The starting design is an antibody Fv, a heavy chain (HC) paired with a light chain (LC), set against a thiamine-binding protein domain-containing protein from an Acidimicrobiaceae bacterium.

Target sequence: MLSRMRIEFTIEPWVEGGHPPYVVAAVSTAEASGLDIDLGPFGTGVEGPADELYRLVPSVLEAAMTAGAERVSLQISWVPDR

Starting design: VH: EVKLEESGGGLVQPGGSMKLSCVASGFDFDHRRMNWVRQSPEKGLDWVAEIKYRSQNYVTHYAESVKGRFTISRDDSKNSVYLQMNNLRPEDTGIYYCTPSRNGILYWGQGTLVTVSA VL: DVVMTQTPLSLPVSLGDQASISCRSSQSVDPELLLLRFHWFLQKPGQSPKLLIYKASNRASGVPERFSGSGSGTDFTLKISRVEAEDLGVYFCSQSLQYPFTFGGGTKLEIK

This is the structural model for those sequences.
Amino acid sequence: MLSRMRIEFTIEPWVEGGHPPYVVAAVSTAEASGLDIDLGPFGTGVEGPADELYRLVPSVLEAAMTAGAERVSLQISWVPDR
Amino acid sequence: EVKLEESGGGLVQPGGSMKLSCVASGFDFDHRRMNWVRQSPEKGLDWVAEIKYRSQNYVTHYAESVKGRFTISRDDSKNSVYLQMNNLRPEDTGIYYCTPSRNGILYWGQGTLVTVSA
Amino acid sequence: DVVMTQTPLSLPVSLGDQASISCRSSQSVDPELLLLRFHWFLQKPGQSPKLLIYKASNRASGVPERFSGSGSGTDFTLKISRVEAEDLGVYFCSQSLQYPFTFGGGTKLEIK
Repeated sequence: MLSRMRIEFTIEPWVEGGHPPYVVAAVSTAEASGLDIDLGPFGTGVEGPADELYRLVPSVLEAAMTAGAERVSLQISWVPDR
Repeated sequence: EVKLEESGGGLVQPGGSMKLSCVASGFDFDHRRMNWVRQSPEKGLDWVAEIKYRSQNYVTHYAESVKGRFTISRDDSKNSVYLQMNNLRPEDTGIYYCTPSRNGILYWGQGTLVTVSA
Repeated sequence: DVVMTQTPLSLPVSLGDQASISCRSSQSVDPELLLLRFHWFLQKPGQSPKLLIYKASNRASGVPERFSGSGSGTDFTLKISRVEAEDLGVYFCSQSLQYPFTFGGGTKLEIK
């Protein structure tokens, strides 16, 4: 049985009142995965099967950094069975 | 097949309280955010509240018009979502829909009518 | 709050006509982000709303090809190439990018 995983990424510098190009790039990459995307004011959450998230993480990091992000912070956790 | 069965609506006087329930089936309830949306002739469609699922720490959000008066909750073991409504006002009158979402509202139940009559 | 303004409010058509419905957001957001959370719903008489188009341009399962959505920025359009009787009802646009989530006021598609 495959476990589920959650990632949360925060992309700096944060810009009030807008979505800088590196945030848009990272979010668009995550959206292309088709996984559940939690768009928050300070970060983006993605949940799904671990295999899919392991493939997604490098793509999000590259998209953000290539588009001008200075830092990407990422938390990864297992989603426990009930 | 997705099923959403709202219940608990009815006639209530201003200042009263009411609890709505929704039982869901046919989709992965444990990994779906749940909402209440209401519809009235005067205000159209009006989003009320959202509750996220367990791995998102059950975070809630409320429309300003209901904040402090309404509480959304869920019981994952029963595939159920609830809306506790306190200090009801005539403008809360409408059909209340239980709506699961994943990157947008996907499904709507049949709704349950709440009438707050002055 | 993001205000979603639909035009027209009422759209009388003959069967077989082309129909076009516009929705405009009061808030300008990055086009890629708003369109990711911009959706159209159809509420047929006596029914609850149902998803029609998601992410501005993607048809929901079972939606005929005569429906198409487009737009970016704050301006979005829903087109029906050949209206059929089953298309009658009220169309709503929505955004779920920013809290509170908001809906347009609706466009009633009806037969002349």

Numbering runs sequentially along each chain rather than following an antibody scheme, and residues without an HC or LC label are the target's. All structures and changes in binding here come from computation, not measurement.

The heavy chain lies along an acidic target strand, where HC Arg33 forms a salt bridge with Asp36, HC Lys52 forms one with Asp38, and HC Tyr53 hydrogen-bonds to Asp36. The light chain's CDR-L1 loop covers a helix and a nearby loop, with LC Leu33 against His19, Val24 and Val27. LC Arg37 and LC Lys55 both pair with Glu31 on that helix. Each design is made from, and compared with, the parent sequence, meaning the best one so far.

Q: Weaker or stronger: the binder with LC Leu36→Pro?

A: Far weaker, by prediction. The leucine in CDR-L1 rests against Glu31, whereas the proline design has no reliable docked position. Proline restricts the backbone and removes an amide hydrogen, so it may distort the loop. The parent sequence stays.

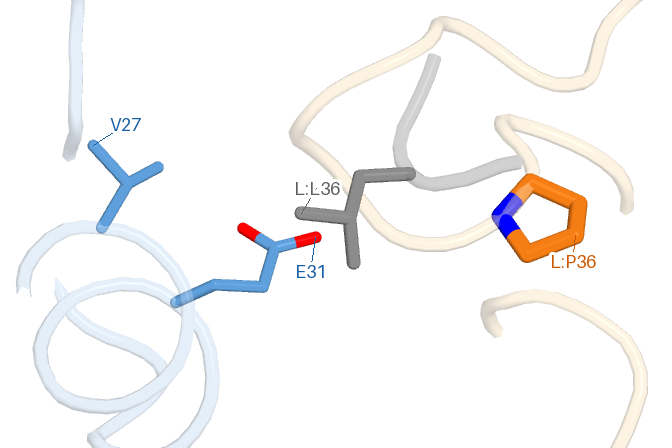
LC Leu36→Pro near target Val27 and Glu31, with the old side chain gray, the new one orange and target residues blue. Here and below, any dashes link polar atoms that lie close in one sampled model; the text goes by what most predictions agree on, which may be fewer bonds.

Q: What's the verdict on HC Lys52→Ile, HC Arg102→Lys, LC Asp30→Asn and LC Leu36→Phe together?

A: Favourable: predicted binding improves, and this becomes the parent sequence. LC Phe36 spreads over Val27, Ser28 and Glu31, covering more helix than the leucine, and LC Asn30 adds a hydrogen bond to His19. HC Lys102 keeps the contact with Asp36 while reaching Leu35 and the Gly34 backbone. HC Ile52 gives up the salt bridge to Asp38, but HC Arg33 picks it up. No single mutation can be credited.

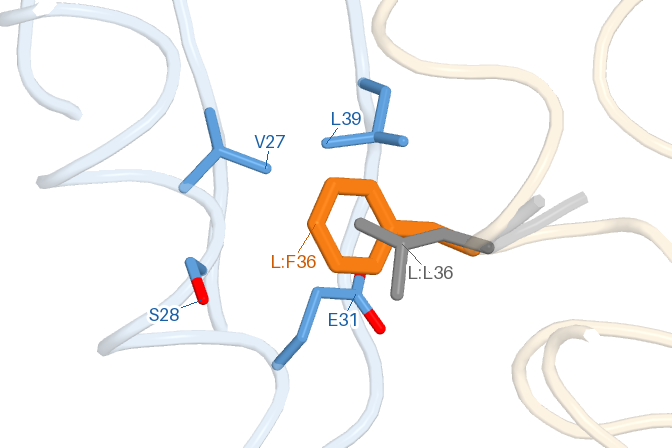
LC Leu36→Phe with target Val27, Ser28, Glu31 and Leu39.

Q: Could LC Leu35→Ser boost the binder's affinity for the target?

A: No, predicted binding stays about level. Neither side chain makes lasting contact with the target, which probably explains why a small polar residue can replace a hydrophobic one here. The mutation is not kept.

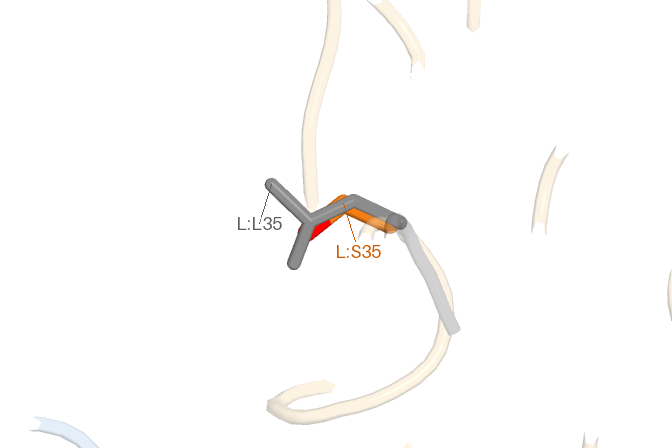
LC Leu35→Ser, with no target residue near enough to be drawn.

Q: I need a binder at least as good as the parent sequence. Does the design with HC Tyr53→Ser, HC Ser101→Ile, HC Lys102→Arg and LC Glu32→Tyr clear that bar?

A: No, it is predicted to fall short. LC Tyr32 settles against Gly18, His19 and Val24, which the glutamate only grazes. However, HC Ser53 loses the tyrosine's hold on Asp36 and Glu47, and HC Arg33 loses its salt bridge to Asp36. HC Arg102 drops the contact with Leu35, while HC Ile101, like the serine, stays off the target. The looser grip around Asp36 may be the cost, and all four mutations are set aside.

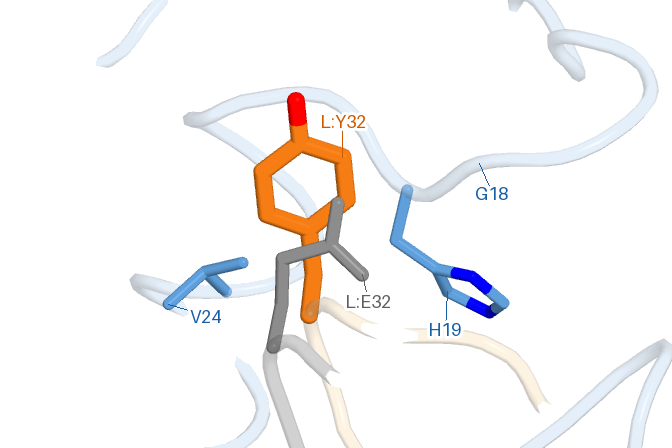
LC Glu32→Tyr with target Gly18, His19 and Val24.

Q: Is the binder weaker or stronger with HC Tyr53→Met, HC Ser55→Gly, HC Lys102→Ser and LC Glu32→Gln?

A: Much weaker in the model, and the binder shifts position. LC Gln32 rests on Val24, but the heavy chain mutations remove hydrogen bonds to Asp36, Glu47 and the Gly34 backbone. HC Met53 and HC Ser102 only brush the target, and HC Gly55 has no stable contact. Losing these polar anchors together plausibly explains the drop. The parent sequence stands.

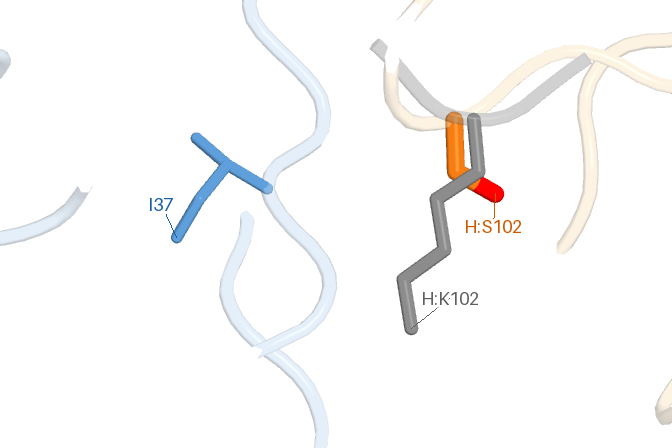
HC Lys102→Ser near target Ile37, with the old binder laid onto the new pose.

Q: What's the verdict on HC Phe29→Ala?

A: Unfavourable, with far weaker binding predicted, so it is not kept. Neither residue at this CDR-H1 position has a stable target contact, yet the binder moves. HC Tyr53 switches from Asp36 to Asp38, HC Arg33 loses Asp36, and HC His31 leaves Arg4. The effect appears indirect, perhaps through the loop's shape in this particular sequence.

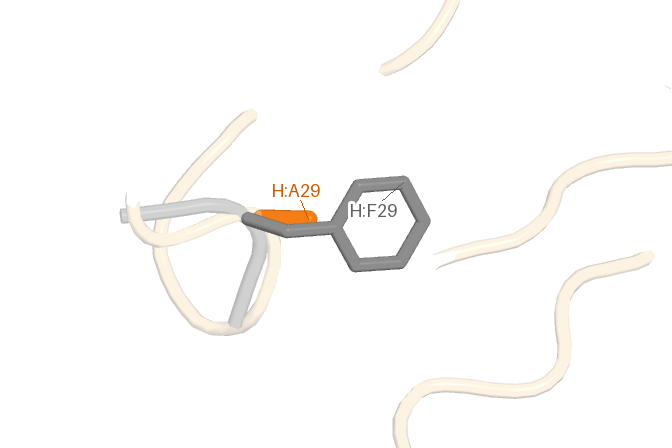
HC Phe29→Ala, with the old binder laid onto the new pose and no target residue close enough to show.

Q: Could HC Ser101→Ile alone raise affinity?

A: Yes, it is predicted to boost binding, and the design becomes the parent sequence. Neither side chain at this CDR-H3 position holds the target, so local contacts don't explain the gain. The bulkier, branched residue may reshape the loop, and the binder does settle differently. HC Arg32 now pairs with Asp36, which HC Arg33 and HC Tyr53 release, and HC His31 moves from Arg4 to Arg6. HC Asp28 ends up near the like-charged Glu47.

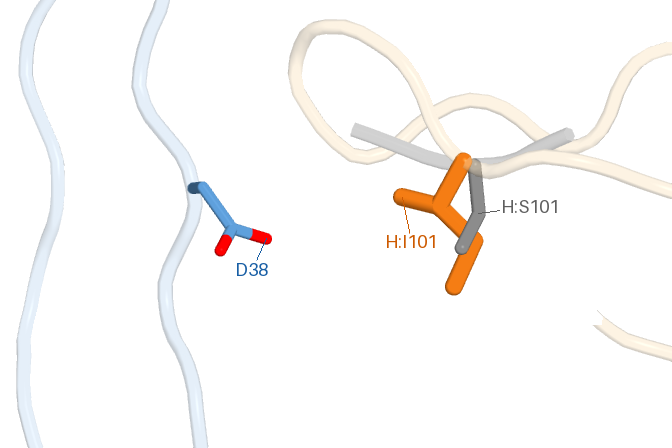
HC Ser101→Ile near target Asp38, with the old binder laid onto the new pose.

Q: I need to at least match the parent sequence. Does HC Ser55→Thr manage that?

A: Yes, the prediction is roughly a match. In the new pose this CDR-H2 serine hydrogen-bonds to Glu8, and threonine's hydroxyl can do the same job. The extra methyl brings no evident benefit, so serine stays.

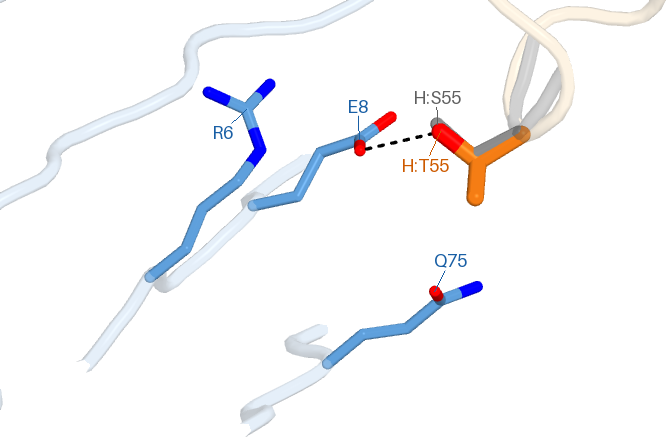
HC Ser55→Thr with target Arg6, Glu8 and Gln75.

Q: Weaker or stronger: the binder with HC Tyr53→Trp?

A: Neither, as modelled. The tyrosine hydrogen-bonds to Arg6 and Asp38, while tryptophan bonds to Glu8 and lies against Glu8 and Asp38. HC Arg32 takes over the Asp38 salt bridge from HC Arg33, and HC Gln56 reaches the backbone of Phe42 and Gly43, but LC Tyr99 leaves Pro41. Gains and losses seem to cancel, and tyrosine is retained.

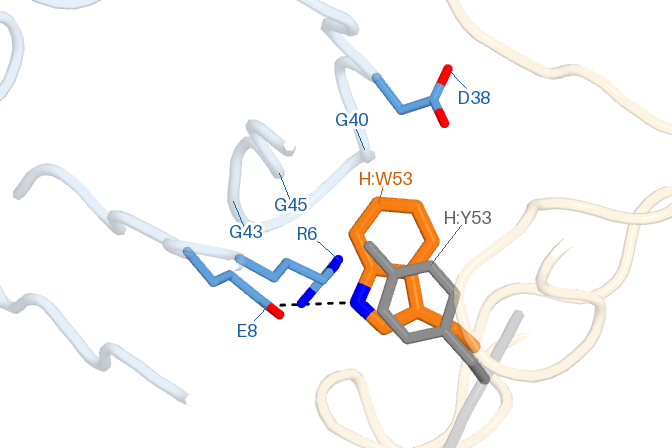
HC Tyr53→Trp with target residues including Arg6, Glu8 and Asp38.

Q: What's the verdict on combining HC Asp28→Thr, HC His31→Gly, HC Arg32→Ile and LC Arg37→Ala?

A: Unfavourable: computed binding falls sharply and the pose changes. HC Thr28 removes the like-charge encounter with Glu47, but HC Ile32 cannot form the arginine's salt bridges to Asp36 and Glu47. LC Ala37 loses both Glu31 and the Ile37 backbone, and HC Gly31 hardly reaches Arg6. Removing positive charge from both chains probably suits this acidic surface poorly. Nothing is carried forward.

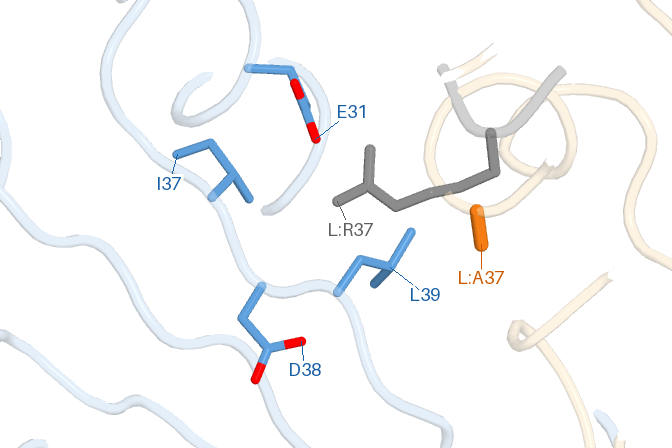
LC Arg37→Ala with target Glu31, Ile37, Asp38 and Leu39.

Q: Could just HC His31→Gly and LC Arg37→Ala boost affinity?

A: No, the pair is expected to reduce binding greatly, and it is dropped. The same contacts with Arg6, Glu31 and Ile37 fade or vanish. Even though HC Arg32 is present, it loses Asp36, and HC Ile52 comes off Pro41. LC Arg37 is the likelier key residue, since it ties the helix to the strand, but the two mutations are not separated.

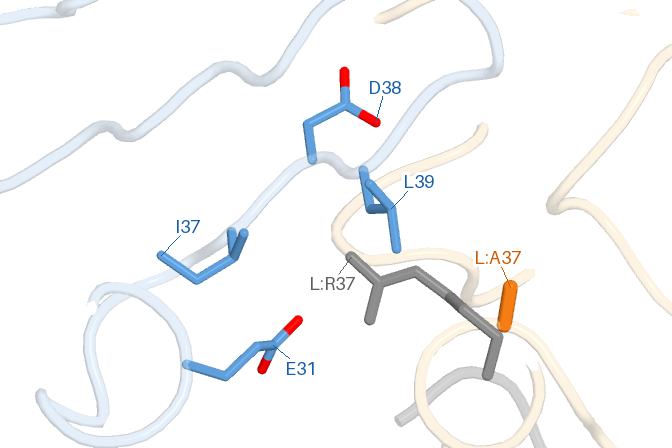
LC Arg37→Ala beside target Glu31 and residues Ile37 to Leu39.

Q: I need a binder no worse than the parent sequence. Does LC Asn30→Leu clear that bar?

A: No, its predicted binding falls short. Asparagine hydrogen-bonds to the His19 backbone, whereas leucine, similar in size but nonpolar, only leans on that residue. LC Leu97 also loses touch with His19. This spot seems to reward a hydrogen-bonding side chain, and asparagine stays.

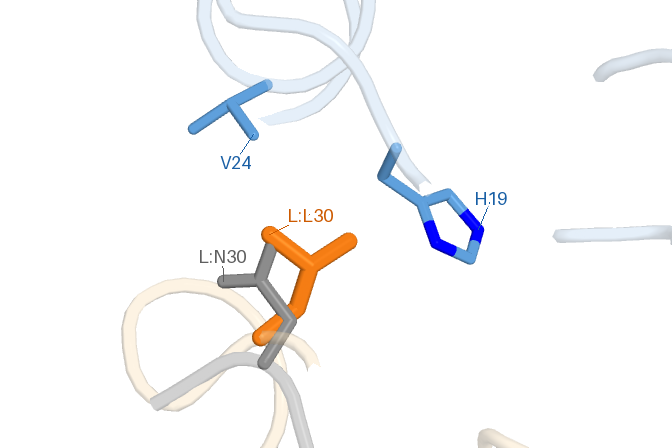
LC Asn30→Leu with target His19 and Val24.

Q: Weaker or stronger with LC Leu33→Phe?

A: Weaker, the model says, so leucine is kept. Phenylalanine preserves the contacts with His19, Val24 and Val27 and adds Leu39, but LC Leu97 again parts from His19. The rigid ring may fit this hydrophobic patch less well than leucine, despite touching more of it.

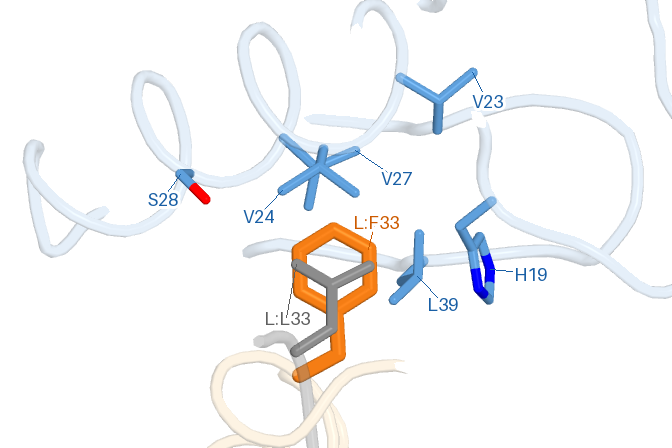
LC Leu33→Phe among target residues including His19, Val24, Val27 and Leu39.

Q: What's the verdict on LC Leu33→Tyr with LC Tyr99→His?

A: Unfavourable, with a large predicted loss. LC Tyr33 gains a hydrogen bond to His19 but gives up Val27, and LC Leu97 loses His19. In CDR-L3, the smaller LC His99 no longer rests on Pro41. Poorer nonpolar packing at both sites could contribute, and neither mutation is adopted.

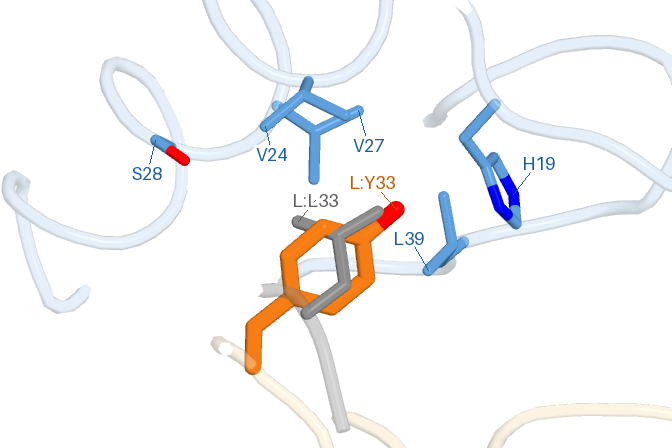
LC Leu33→Tyr with target residues including His19, Val24 and Val27.

Q: Could HC Arg33→Phe together with LC Leu33→Phe boost affinity?

A: No, modelled binding drops steeply. LC Phe33 covers the same residues as the leucine. HC Phe33 lies on Asp38, Leu39 and Gly40, but cannot replace the arginine's salt bridge to Asp38 or its hydrogen bond to the Leu39 backbone. Nearby polar links to Asp36 and Asp38 break too. Since LC Leu33→Phe alone costs less, losing the arginine likely adds to the damage. The parent sequence is unchanged.

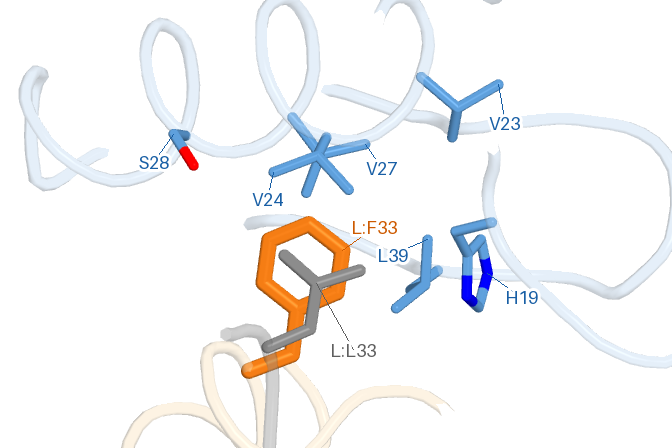
LC Leu33→Phe near target residues including His19, Val24, Val27 and Leu39.

Q: I need binding at least as good as the parent sequence's. Does the design with HC Ile52→Arg, LC Glu32→Tyr, LC Phe36→Leu and LC Ala56→Gly deliver it?

A: No, it is predicted to fall far short and is discarded. In the parent sequence, HC Ile52 sits on Pro41, LC Glu32 on Val24, and LC Phe36 on Ser28 and Glu31, while LC Ala56 is off the target. The new design cannot be placed with any certainty, so contacts cannot show which mutation is responsible.

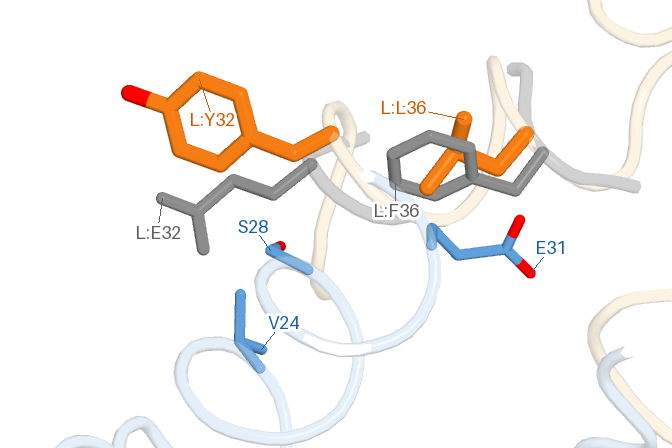
LC Glu32→Tyr and LC Phe36→Leu near target Val24, Ser28 and Glu31, with the variant laid onto the earlier design's pose.

Q: Weaker or stronger: the binder with HC Phe29→Ala and HC Val59→Pro?

A: Stronger, by prediction, and this becomes the parent sequence. HC Pro59 keeps the valine's contact with Phe42 and may stiffen CDR-H2. HC Ile52 now reaches Phe42 too, HC Arg33 and HC Tyr53 close in on Asp38, and HC Asp28 no longer crowds Glu47. HC Ala29, like the phenylalanine, stays off the target. Its earlier loss came in a different sequence and pose, so its effect may depend on context, and neither mutation earns the credit alone.

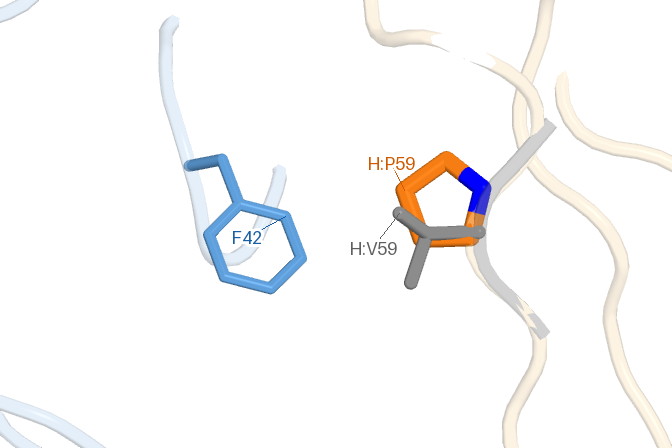
HC Val59→Pro with target Phe42.

Q: What's the verdict on HC Ile52→Arg by itself?

A: Unfavourable, with much weaker binding predicted, so isoleucine stays. Arginine gains a salt bridge to Asp38 but abandons Pro41 and Phe42. HC Arg33 loses its packing against Asp38, HC Arg32 loses Glu47, and HC His31 leaves Arg6. Asp38 already has a partner, so another positive charge probably disturbs that arrangement while sacrificing useful hydrophobic contact.

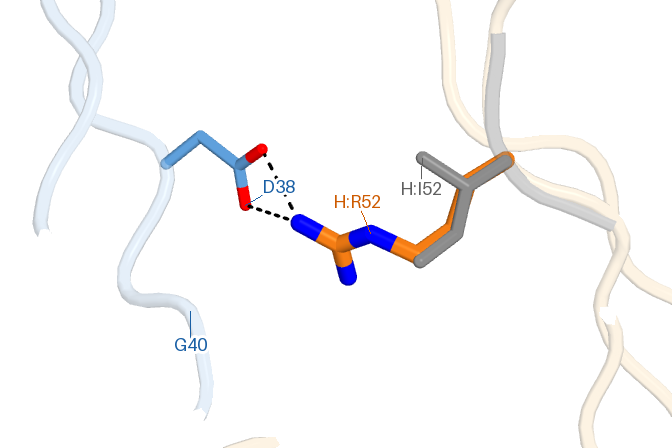
HC Ile52→Arg near target Asp38 and Gly40, with the old binder laid onto the new pose.

The best design overall carries HC Phe29→Ala, HC Lys52→Ile, HC Val59→Pro, HC Ser101→Ile, HC Arg102→Lys, LC Asp30→Asn and LC Leu36→Phe. It is predicted to bind far better than the starting design, with a confidently modelled interface.

Final design: VH: EVKLEESGGGLVQPGGSMKLSCVASGFDADHRRMNWVRQSPEKGLDWVAEIIYRSQNYPTHYAESVKGRFTISRDDSKNSVYLQMNNLRPEDTGIYYCTPIKNGILYWGQGTLVTVSA VL: DVVMTQTPLSLPVSLGDQASISCRSSQSVNPELLLFRFHWFLQKPGQSPKLLIYKASNRASGVPERFSGSGSGTDFTLKISRVEAEDLGVYFCSQSLQYPFTFGGGTKLEIK

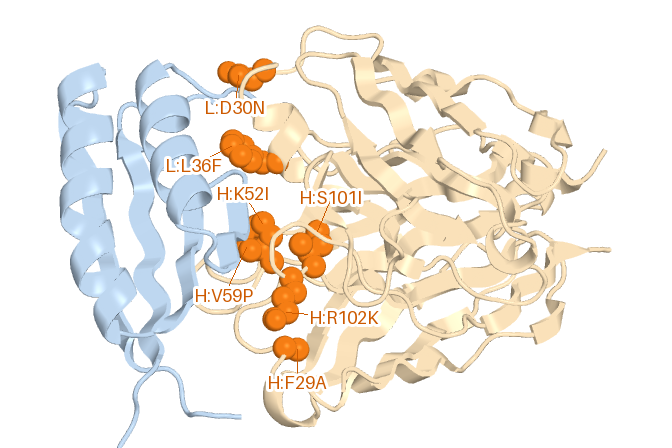
The whole final complex, with the target pale blue, the binder pale orange and side chains that differ from the start as orange spheres.

Q: What does this target want from a binder?

A: The predictions favour positive charge facing its acidic residues: HC Arg32 at Asp36 and Glu47, HC Arg33 at Asp38, and LC Arg37 and LC Lys55 at Glu31. Hydrogen bonds fill in around them, from a large aromatic at HC 53, a small hydroxyl at HC 55, HC Asn103 along Asp36 and Ile37, and LC Asn30 at His19.

The nonpolar patches call for well-fitted packing. The favoured design places LC Leu33 on Val24 and Val27, LC Phe36 against the helix, and HC Ile52, HC Pro59 and LC Tyr99 around Pro41 and Phe42. Isoleucine is also preferred at HC 101, apparently for an indirect effect on the pose.

The predictions argue against proline at LC 36, aromatic rings at LC 33, leucine at LC 30, arginine at HC 52, and stripping out the arginines that anchor the interface.